A tryptophan on a β-strand gave the target's binding site its most distinctive feature: a broad aromatic surface, flanked by loops rich in proline, glycine and acidic residues. The target was a VOC family protein from Sphingorhabdus sp., and the binder was a 73-residue helical minibinder. Structures and outcomes alike were computed, not measured: every effect described here rests on the interface score of a structure prediction model.

Target sequence: MSDLGFTHIALVCSNADKTIEFYRRFADMTVIHDRRDPNGRVFWLSDLNRAFAIVFIERTNGEAPLGPLGHLGVCLKSKDEVDNRITAARELGYIVSDPEESGPPVGYWAFVADPDGHTLELSYGQEVQLHVEKAL

Starting binder sequence: SEAQRKRIEGAIKAQMARVMLMRLERAPGASPELIRSLRARVERLLSLPKEERYALAGAQSQPFEDAYYDFYR

A model of the two together, with the target as the first chain:
């Protein structure tokens, strides 16, 4: 192995508390680091399944939202969990897509936009693990 | 298969169009002409059975994508 692996992606948010609550609720993420720099707050979110974090940099002006073609994705345990989270997000006023069944290797998925418009895909059955294992 | 890949792309493009429209409708300064054009496309897509919707959504999506990303650039 030549390096220690992929550890983070960094995104900009306009309101740290709203972003923390969104990723807690819709992606089961926890704040694992939180600090205030001179220009704003920086915090790290992780699902604690591996050493990987979303680094959020809080800035008043923000940046262009991620996606929807480029996006983040999380794998959920069932189609029902995808449906339940999309329903909850819609009821809270977040921008969502309808769920789609695309079959292997893509699976069952829907988009939700976070408070700054960054796209998160909620998915079930995407064959990422299977394809990683095949490449070993 | 080629047909399965095109159906997957079509599904993605259809949901992208809905998300893009909803974002533009809430964005200050978005062009009313872009919003009307994208709304017409979304309404046309939703009027079709899923199979036809996916084929149509994959076709000619690029100008809407370009205009959307130009707005956010």

The tryptophan was W109 of the target. In the starting design, the first reference, binder helix 1 supplied most of the interface. I12 lay against W109, Q15 reached S97, D98, E100 and W109, and M16, V19 and M20 covered P68. Binder helix 3 added Y54 at E100 and Y68, Y69 and Y72 along the P65–L69 loop. Each variant below was compared with the reference of its moment.

### I12Y

The replacement of I12, in the middle of helix 1, by tyrosine was predicted to weaken binding, and the reference was kept. I12 had packed against the target's W109; Y12 was not placed with confidence. The larger, more polar side chain probably fitted poorly where a compact aliphatic one had sat.

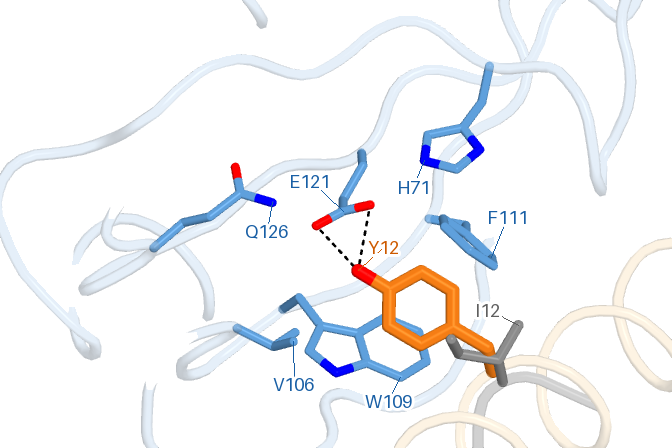
I12Y on the binder, with the old side chain in gray, the new one in orange and target residues including W109, V106 and F111 in blue. These views use one predicted model apiece and draw its polar contacts as dashes; the text follows the consensus of the predictions, so the two can differ.

### R23I

With R23, further along helix 1, replaced by isoleucine, predicted binding was essentially unchanged, and the reference stayed as it was. R23 had packed on the target's I95 and G117, whereas I23 made only marginal contact with P65, I95 and G117. Binder Q15 also lost its contacts with E100 and its packing on D98. The contacts alone do not explain why these losses cost nothing.

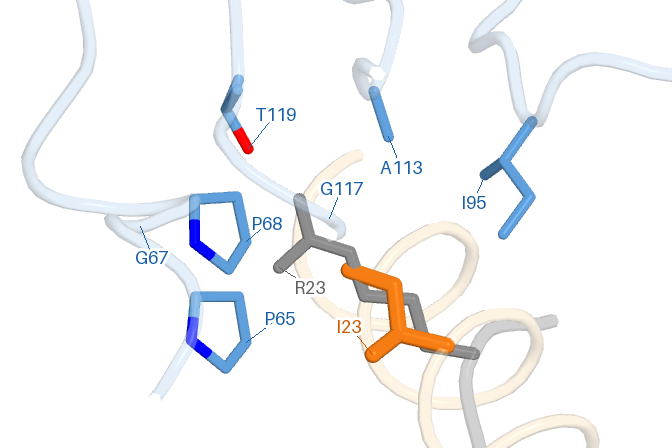
R23I beside target residues P65, I95 and G117.

### R26T

Replacing R26, near the end of helix 1, with threonine gave a poorer predicted binder, so the reference was retained. The arginine side chain had hydrogen-bonded to the backbone of the target's G93 and packed on I95. T26 had no reliable modelled position; it was probably too short to span the same distance.

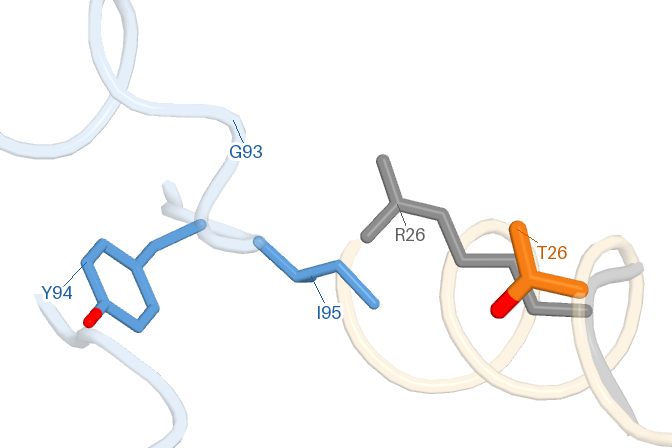
R26T near target residues G93, Y94 and I95.

### A11Y

Tyrosine in place of A11, on helix 1, was expected to reduce affinity severely, and the variant was not carried forward. The small alanine had rested against E100 of the target. No trustworthy placement emerged for Y11, and the likeliest reason is bulk: a large ring replaced a single methyl group at a close contact.

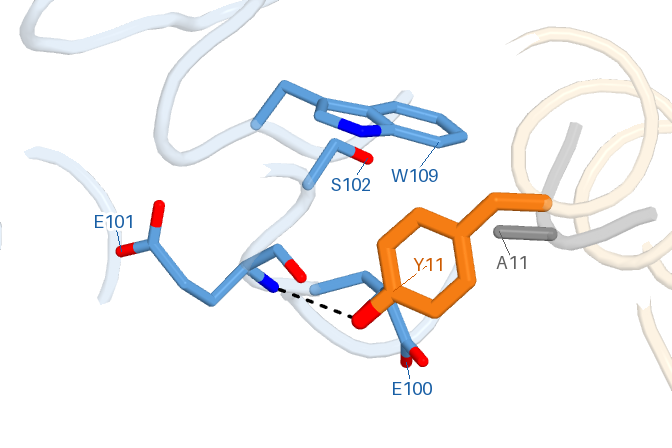
A11Y beside target residues E100, E101, S102 and W109.

### Q15E

The replacement of Q15, at the centre of helix 1, by glutamate ranked far lower in the predictions, leaving the reference in place. Q15 had packed on S97, D98, E100 and W109 of the target, with hydrogen bonds to the D98 backbone and to E100. E15 could not be placed confidently. A negative charge so close to two target acids was probably repelled.

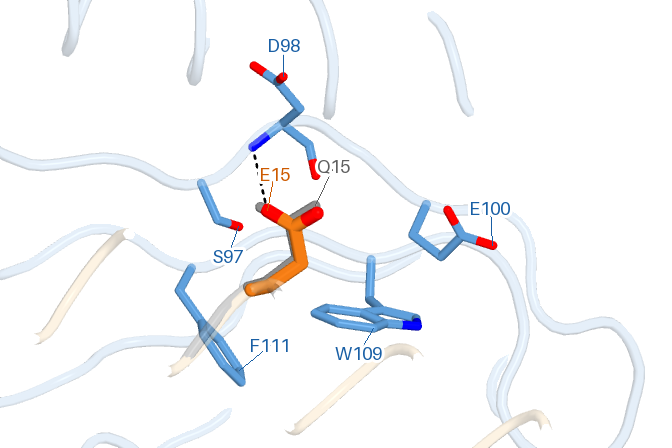
Q15E facing target residues S97, D98, E100 and W109.

### Q15N

Asparagine at the same position was also expected to hurt binding, though less than glutamate, and Q15 remained in the reference. The amide was preserved but the side chain was shorter, and the model gave N15 no dependable position. Lost reach is a plausible cause, since Q15 had touched four target residues.

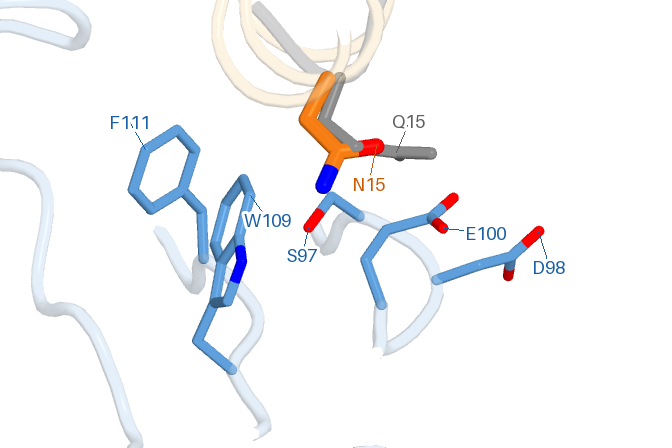
Q15N facing target residues S97, D98, E100 and W109.

### Y68W

On helix 3, tryptophan in place of Y68 made a much poorer predicted binder, and the reference did not change. Y68 had packed on the target's P68, while W68 was left without a credible placement. Both side chains are aromatic, so that single contact does not account for the size of the loss.

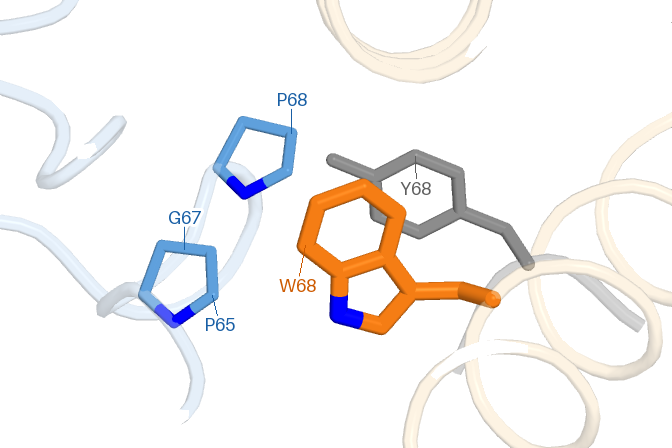
Y68W near target residues P65, G67 and P68.

### R23E

Glutamate in place of R23 was predicted to weaken binding greatly, and R23 was kept. The arginine had packed on I95 and G117 of the target; the position of E23 was unresolved. Isoleucine had been tolerated here, so the missing positive charge is an unlikely culprit, and the added negative charge a likelier one.

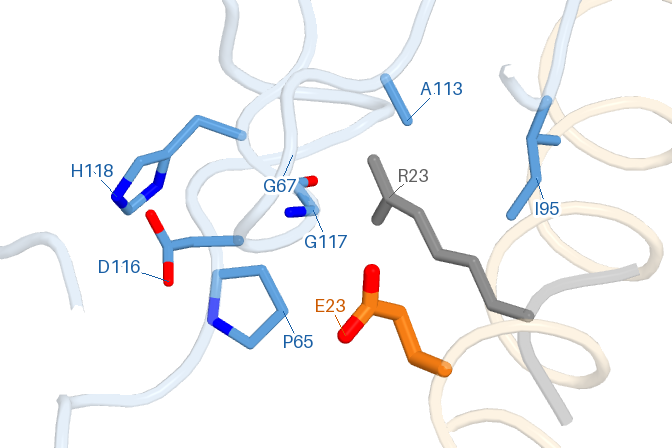
R23E near target residues P65, I95, D116 and G117.

### Q15Y

Tyrosine at position 15 was a better predicted binder, and Q15Y became part of the new reference. The binder shifted on the target. Y15 packed on I95, V96, S97, F111, A113 and T119, and hydrogen-bonded to the A113 backbone and to T119. Binder R7 gained a salt bridge with E100, A11 met W109 and I12 met F111, while I8 left V106, R18 lost its salt bridge with D98 and M20 left P68. An aromatic ring carrying a hydroxyl probably suited this largely nonpolar patch with polar partners within reach.

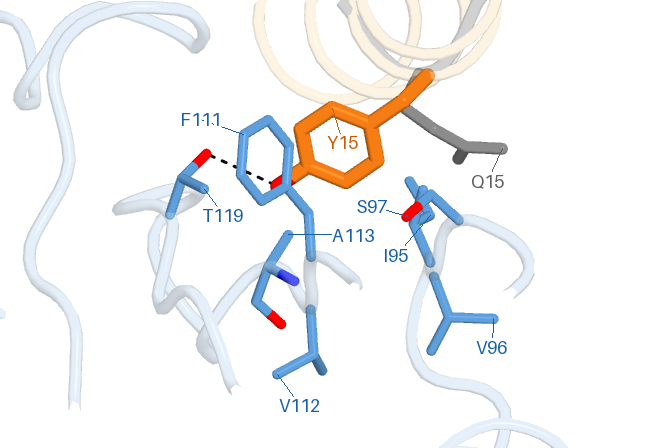
Q15Y, with the old binder laid onto the new pose, among target residues I95, F111, A113 and T119.

### V19I

The replacement of V19, one turn after Y15, by isoleucine left predicted binding about level, and V19 was retained. In the shifted pose V19 had only grazed I95, A113 and G117 of the target; I19 packed on I95. Binder M20 and Y68 also met P68, and R53 formed a salt bridge with D98. Why these gains brought no benefit is not evident from the contacts.

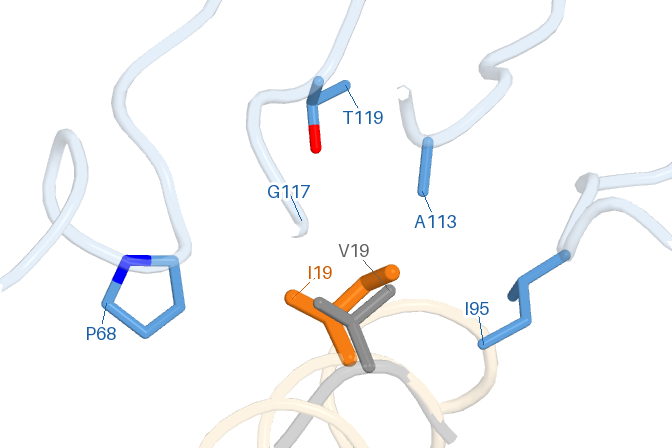
V19I near target residues P68, I95, A113 and G117.

### R7S, R18Q and R23E

This variant replaced three helix 1 arginines, R7 by serine, R18 by glutamine and R23 by glutamate. It ranked lower in the predictions, and none of the three was carried forward. S7 held no lasting contact where R7 had bridged to the target's E100. Q18 still packed on I95. E23 kept only P65, whereas R23 had also packed on P68 and hydrogen-bonded to the backbones of L66, G67 and G117. Elsewhere Q4 gained a hydrogen bond to the E101 backbone, but A11 left W109, K50 left D98 and Y54 no longer packed on E100. Reduced positive charge near acidic loops may have contributed, but the three effects cannot be separated.

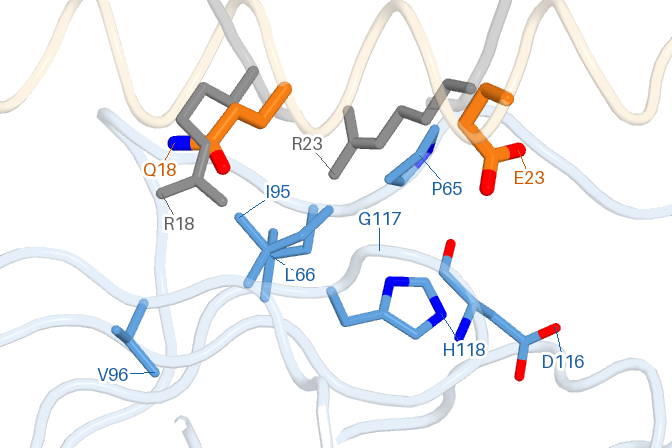
R23E and R18Q near target residues P65, L66, I95 and G117.

### R7L, R18M and R23L

The same three arginines were replaced by leucine, methionine and leucine respectively. Affinity was expected to fall sharply, and the reference stood. None of the new side chains had a confident placement, so the R7 salt bridge with E100, the R18 packing on I95 and the R23 contacts with the proline-glycine loop were all without a modelled successor. Exchanging three charges for nonpolar groups may have been costly, but no single replacement can be blamed.

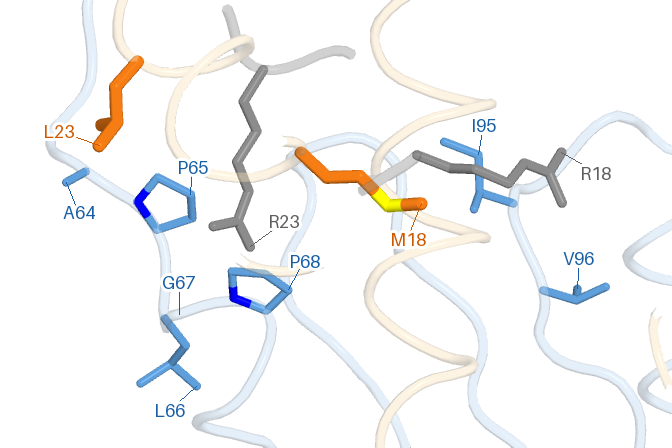
R23L and R18M, with the variant laid onto the earlier design's pose, near target residues P65, G67, P68 and I95.

### Y15F, R23H and R26Y

Here Y15 became phenylalanine, R23 histidine and R26 tyrosine, all on helix 1. The combination was a poorer predicted binder and was set aside. F15 kept the broad packing from I95 to T119 and added P68 and V112, but had no hydroxyl to replace the hydrogen bonds to A113 and T119. H23 packed on P65 and hydrogen-bonded to the E63 backbone. Y26 made no stable contact where R26 had hydrogen-bonded to the P115 backbone. The lost polar contacts at 15 and 26 are plausible causes, though the variant does not separate them.

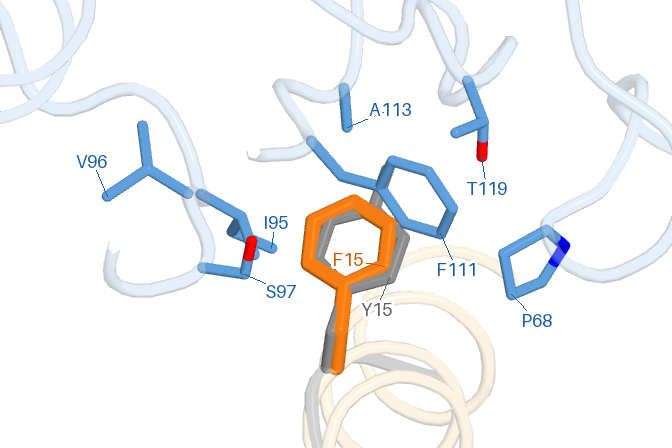
Y15F among target residues P68, I95, F111, A113 and T119.

### R23H

Histidine at position 23 alone was expected to enhance affinity, and the change entered the reference. H23 packed on P65, G67, P68 and G117 of the target and hydrogen-bonded to the G117 backbone, giving up R23's hydrogen bonds to L66 and G67. M20 and Y68 of the binder gained packing on P68, and M22 on G117. A compact aromatic ring that can still hydrogen-bond probably suited this proline-glycine surface.

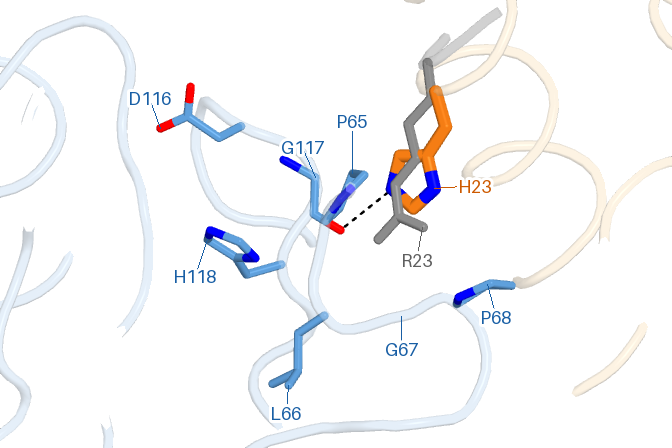
R23H near target residues P65, G67, P68 and G117.

### Q4R

Arginine in place of Q4, near the start of helix 1, ranked higher in the predictions and was carried forward. Q4 had scarcely met S102 of the target; R4 packed on it and hydrogen-bonded to its backbone. The longer side chain probably reached the loop more fully.

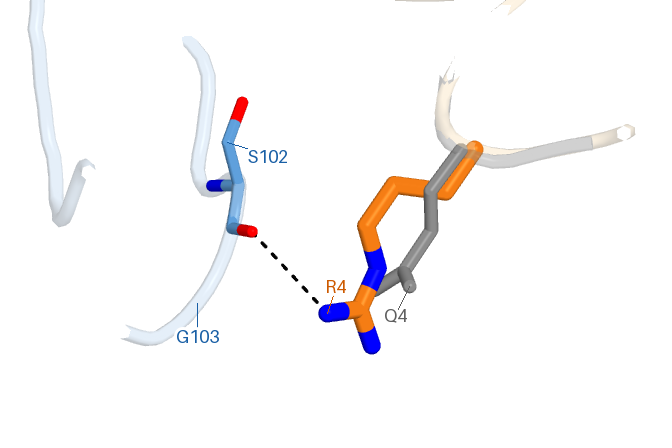
Q4R near target residues S102 and G103.

### A59E

Glutamate in place of A59, on helix 3, made no appreciable difference to predicted binding, and the reference was unchanged. Neither side chain held a target contact, which fits a neutral result. Small changes occurred elsewhere: H23 gained P68, while M16 left L69, Y54 stopped packing on E100 and Y69 left P68.

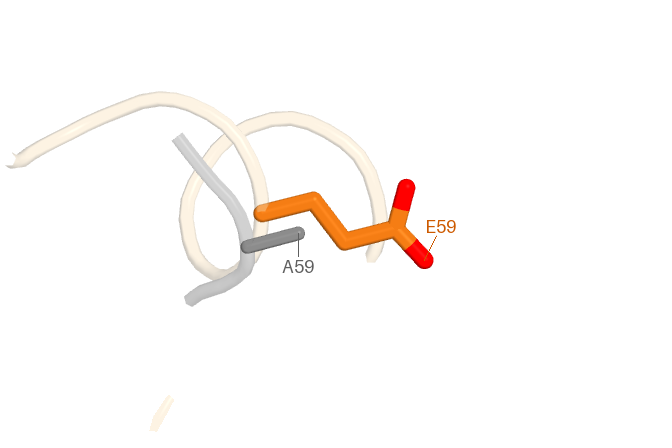
A59E on the binder, where no target residue is close enough to be drawn.

### I8T, R18M and R41F

This variant replaced I8 by threonine and R18 by methionine on helix 1, and R41 by phenylalanine on helix 2. Predicted binding was stronger, and all three replacements joined the reference. I8 had packed on S102 of the target; T8 hydrogen-bonded to S102 and packed on W109. M18 kept the packing on I95, and position 41 touched nothing before or after. R4 gained G103 but lost its hydrogen bond to the S102 backbone, and K50 lost a salt bridge with D98. The small, polar threonine may have helped beside a serine, but the gain belongs to the set.

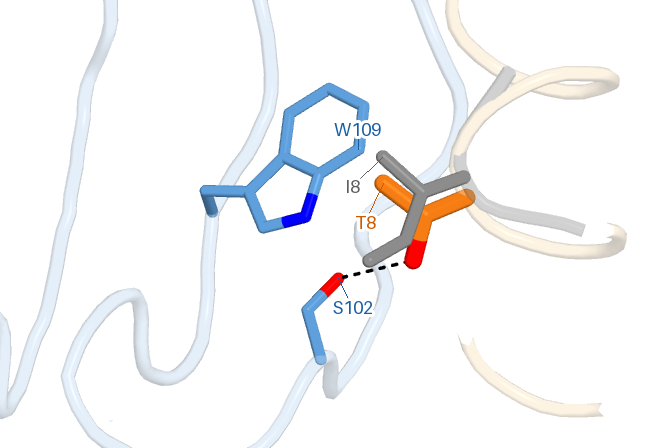
I8T near target residues S102 and W109.

### M16W

Tryptophan in place of M16, on helix 1, was expected to hurt binding, and M16 was kept. M16 had packed on P68 and L69 of the target; W16 packed on G67 and P68. Around it, I12 gained P68, Y15 gained A113 and V19 exchanged P68 for I95, while M20 left P68 and R4 left G103. The added bulk probably disturbed neighbouring contacts.

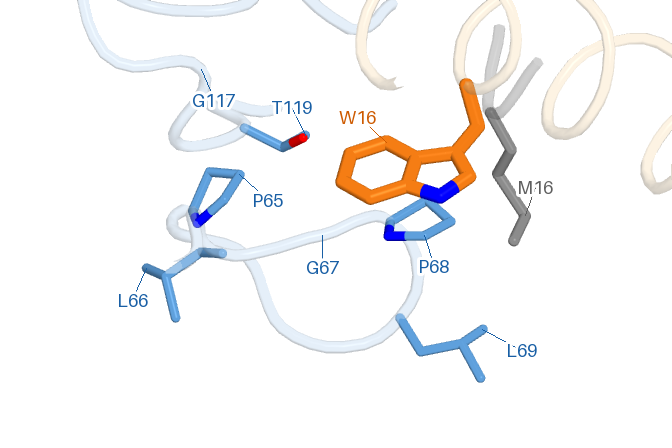
M16W near target residues G67, P68 and L69.

### The final design and its lessons

The best design overall carried Q4R, I8T, Q15Y, R18M, R23H and R41F, and was predicted to bind far more strongly than the starting design.

Final binder sequence: SEARRKRTEGAIKAYMAMVMLMHLERAPGASPELIRSLRAFVERLLSLPKEERYALAGAQSQPFEDAYYDFYR

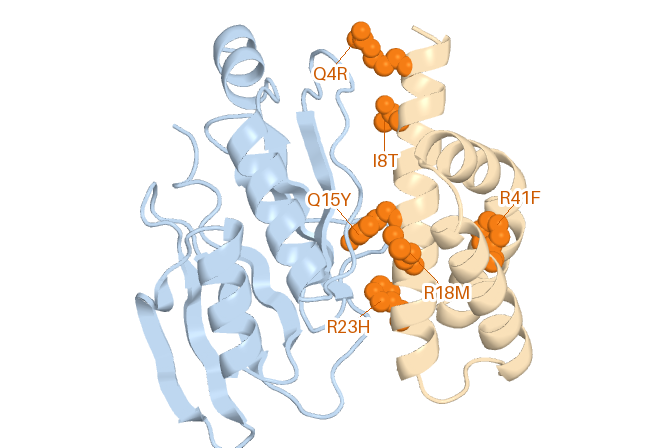
The whole final complex, with the target in pale blue, the binder in pale orange and the side chains that differ from the start as orange spheres.

The predictions favored a helix 1 matched residue by residue to a mixed surface. Position 15 was central: a tyrosine suited the patch formed by I95, F111, A113 and T119, while glutamate and asparagine did not replace the original glutamine. Phenylalanine lost only in company, so the value of the hydroxyl remained likely but unproven. Near W109, the predictions favored a small residue at 11 and isoleucine rather than tyrosine at 12. Threonine at 8 was promising, though tested only within a set.

Against the proline-glycine loop, histidine was favored at 23, methionine over tryptophan at 16, and tyrosine over tryptophan at 68. Glutamate at 23 lost both alone and in combination. The acidic loop around D98 and E100 appeared to favor positive partners: R7, K50 and R53 formed salt bridges there in the final model, although R7 was only ever replaced alongside other residues. Arginine at 4 was favored for reaching S102, and at 26 for its hydrogen bond to a target backbone. Position 18 accepted methionine in one set but not in another, so its own effect stayed open.

What the predictions advised against was negative charge facing D98 and E100, and added bulk where the helix already lay close to the target.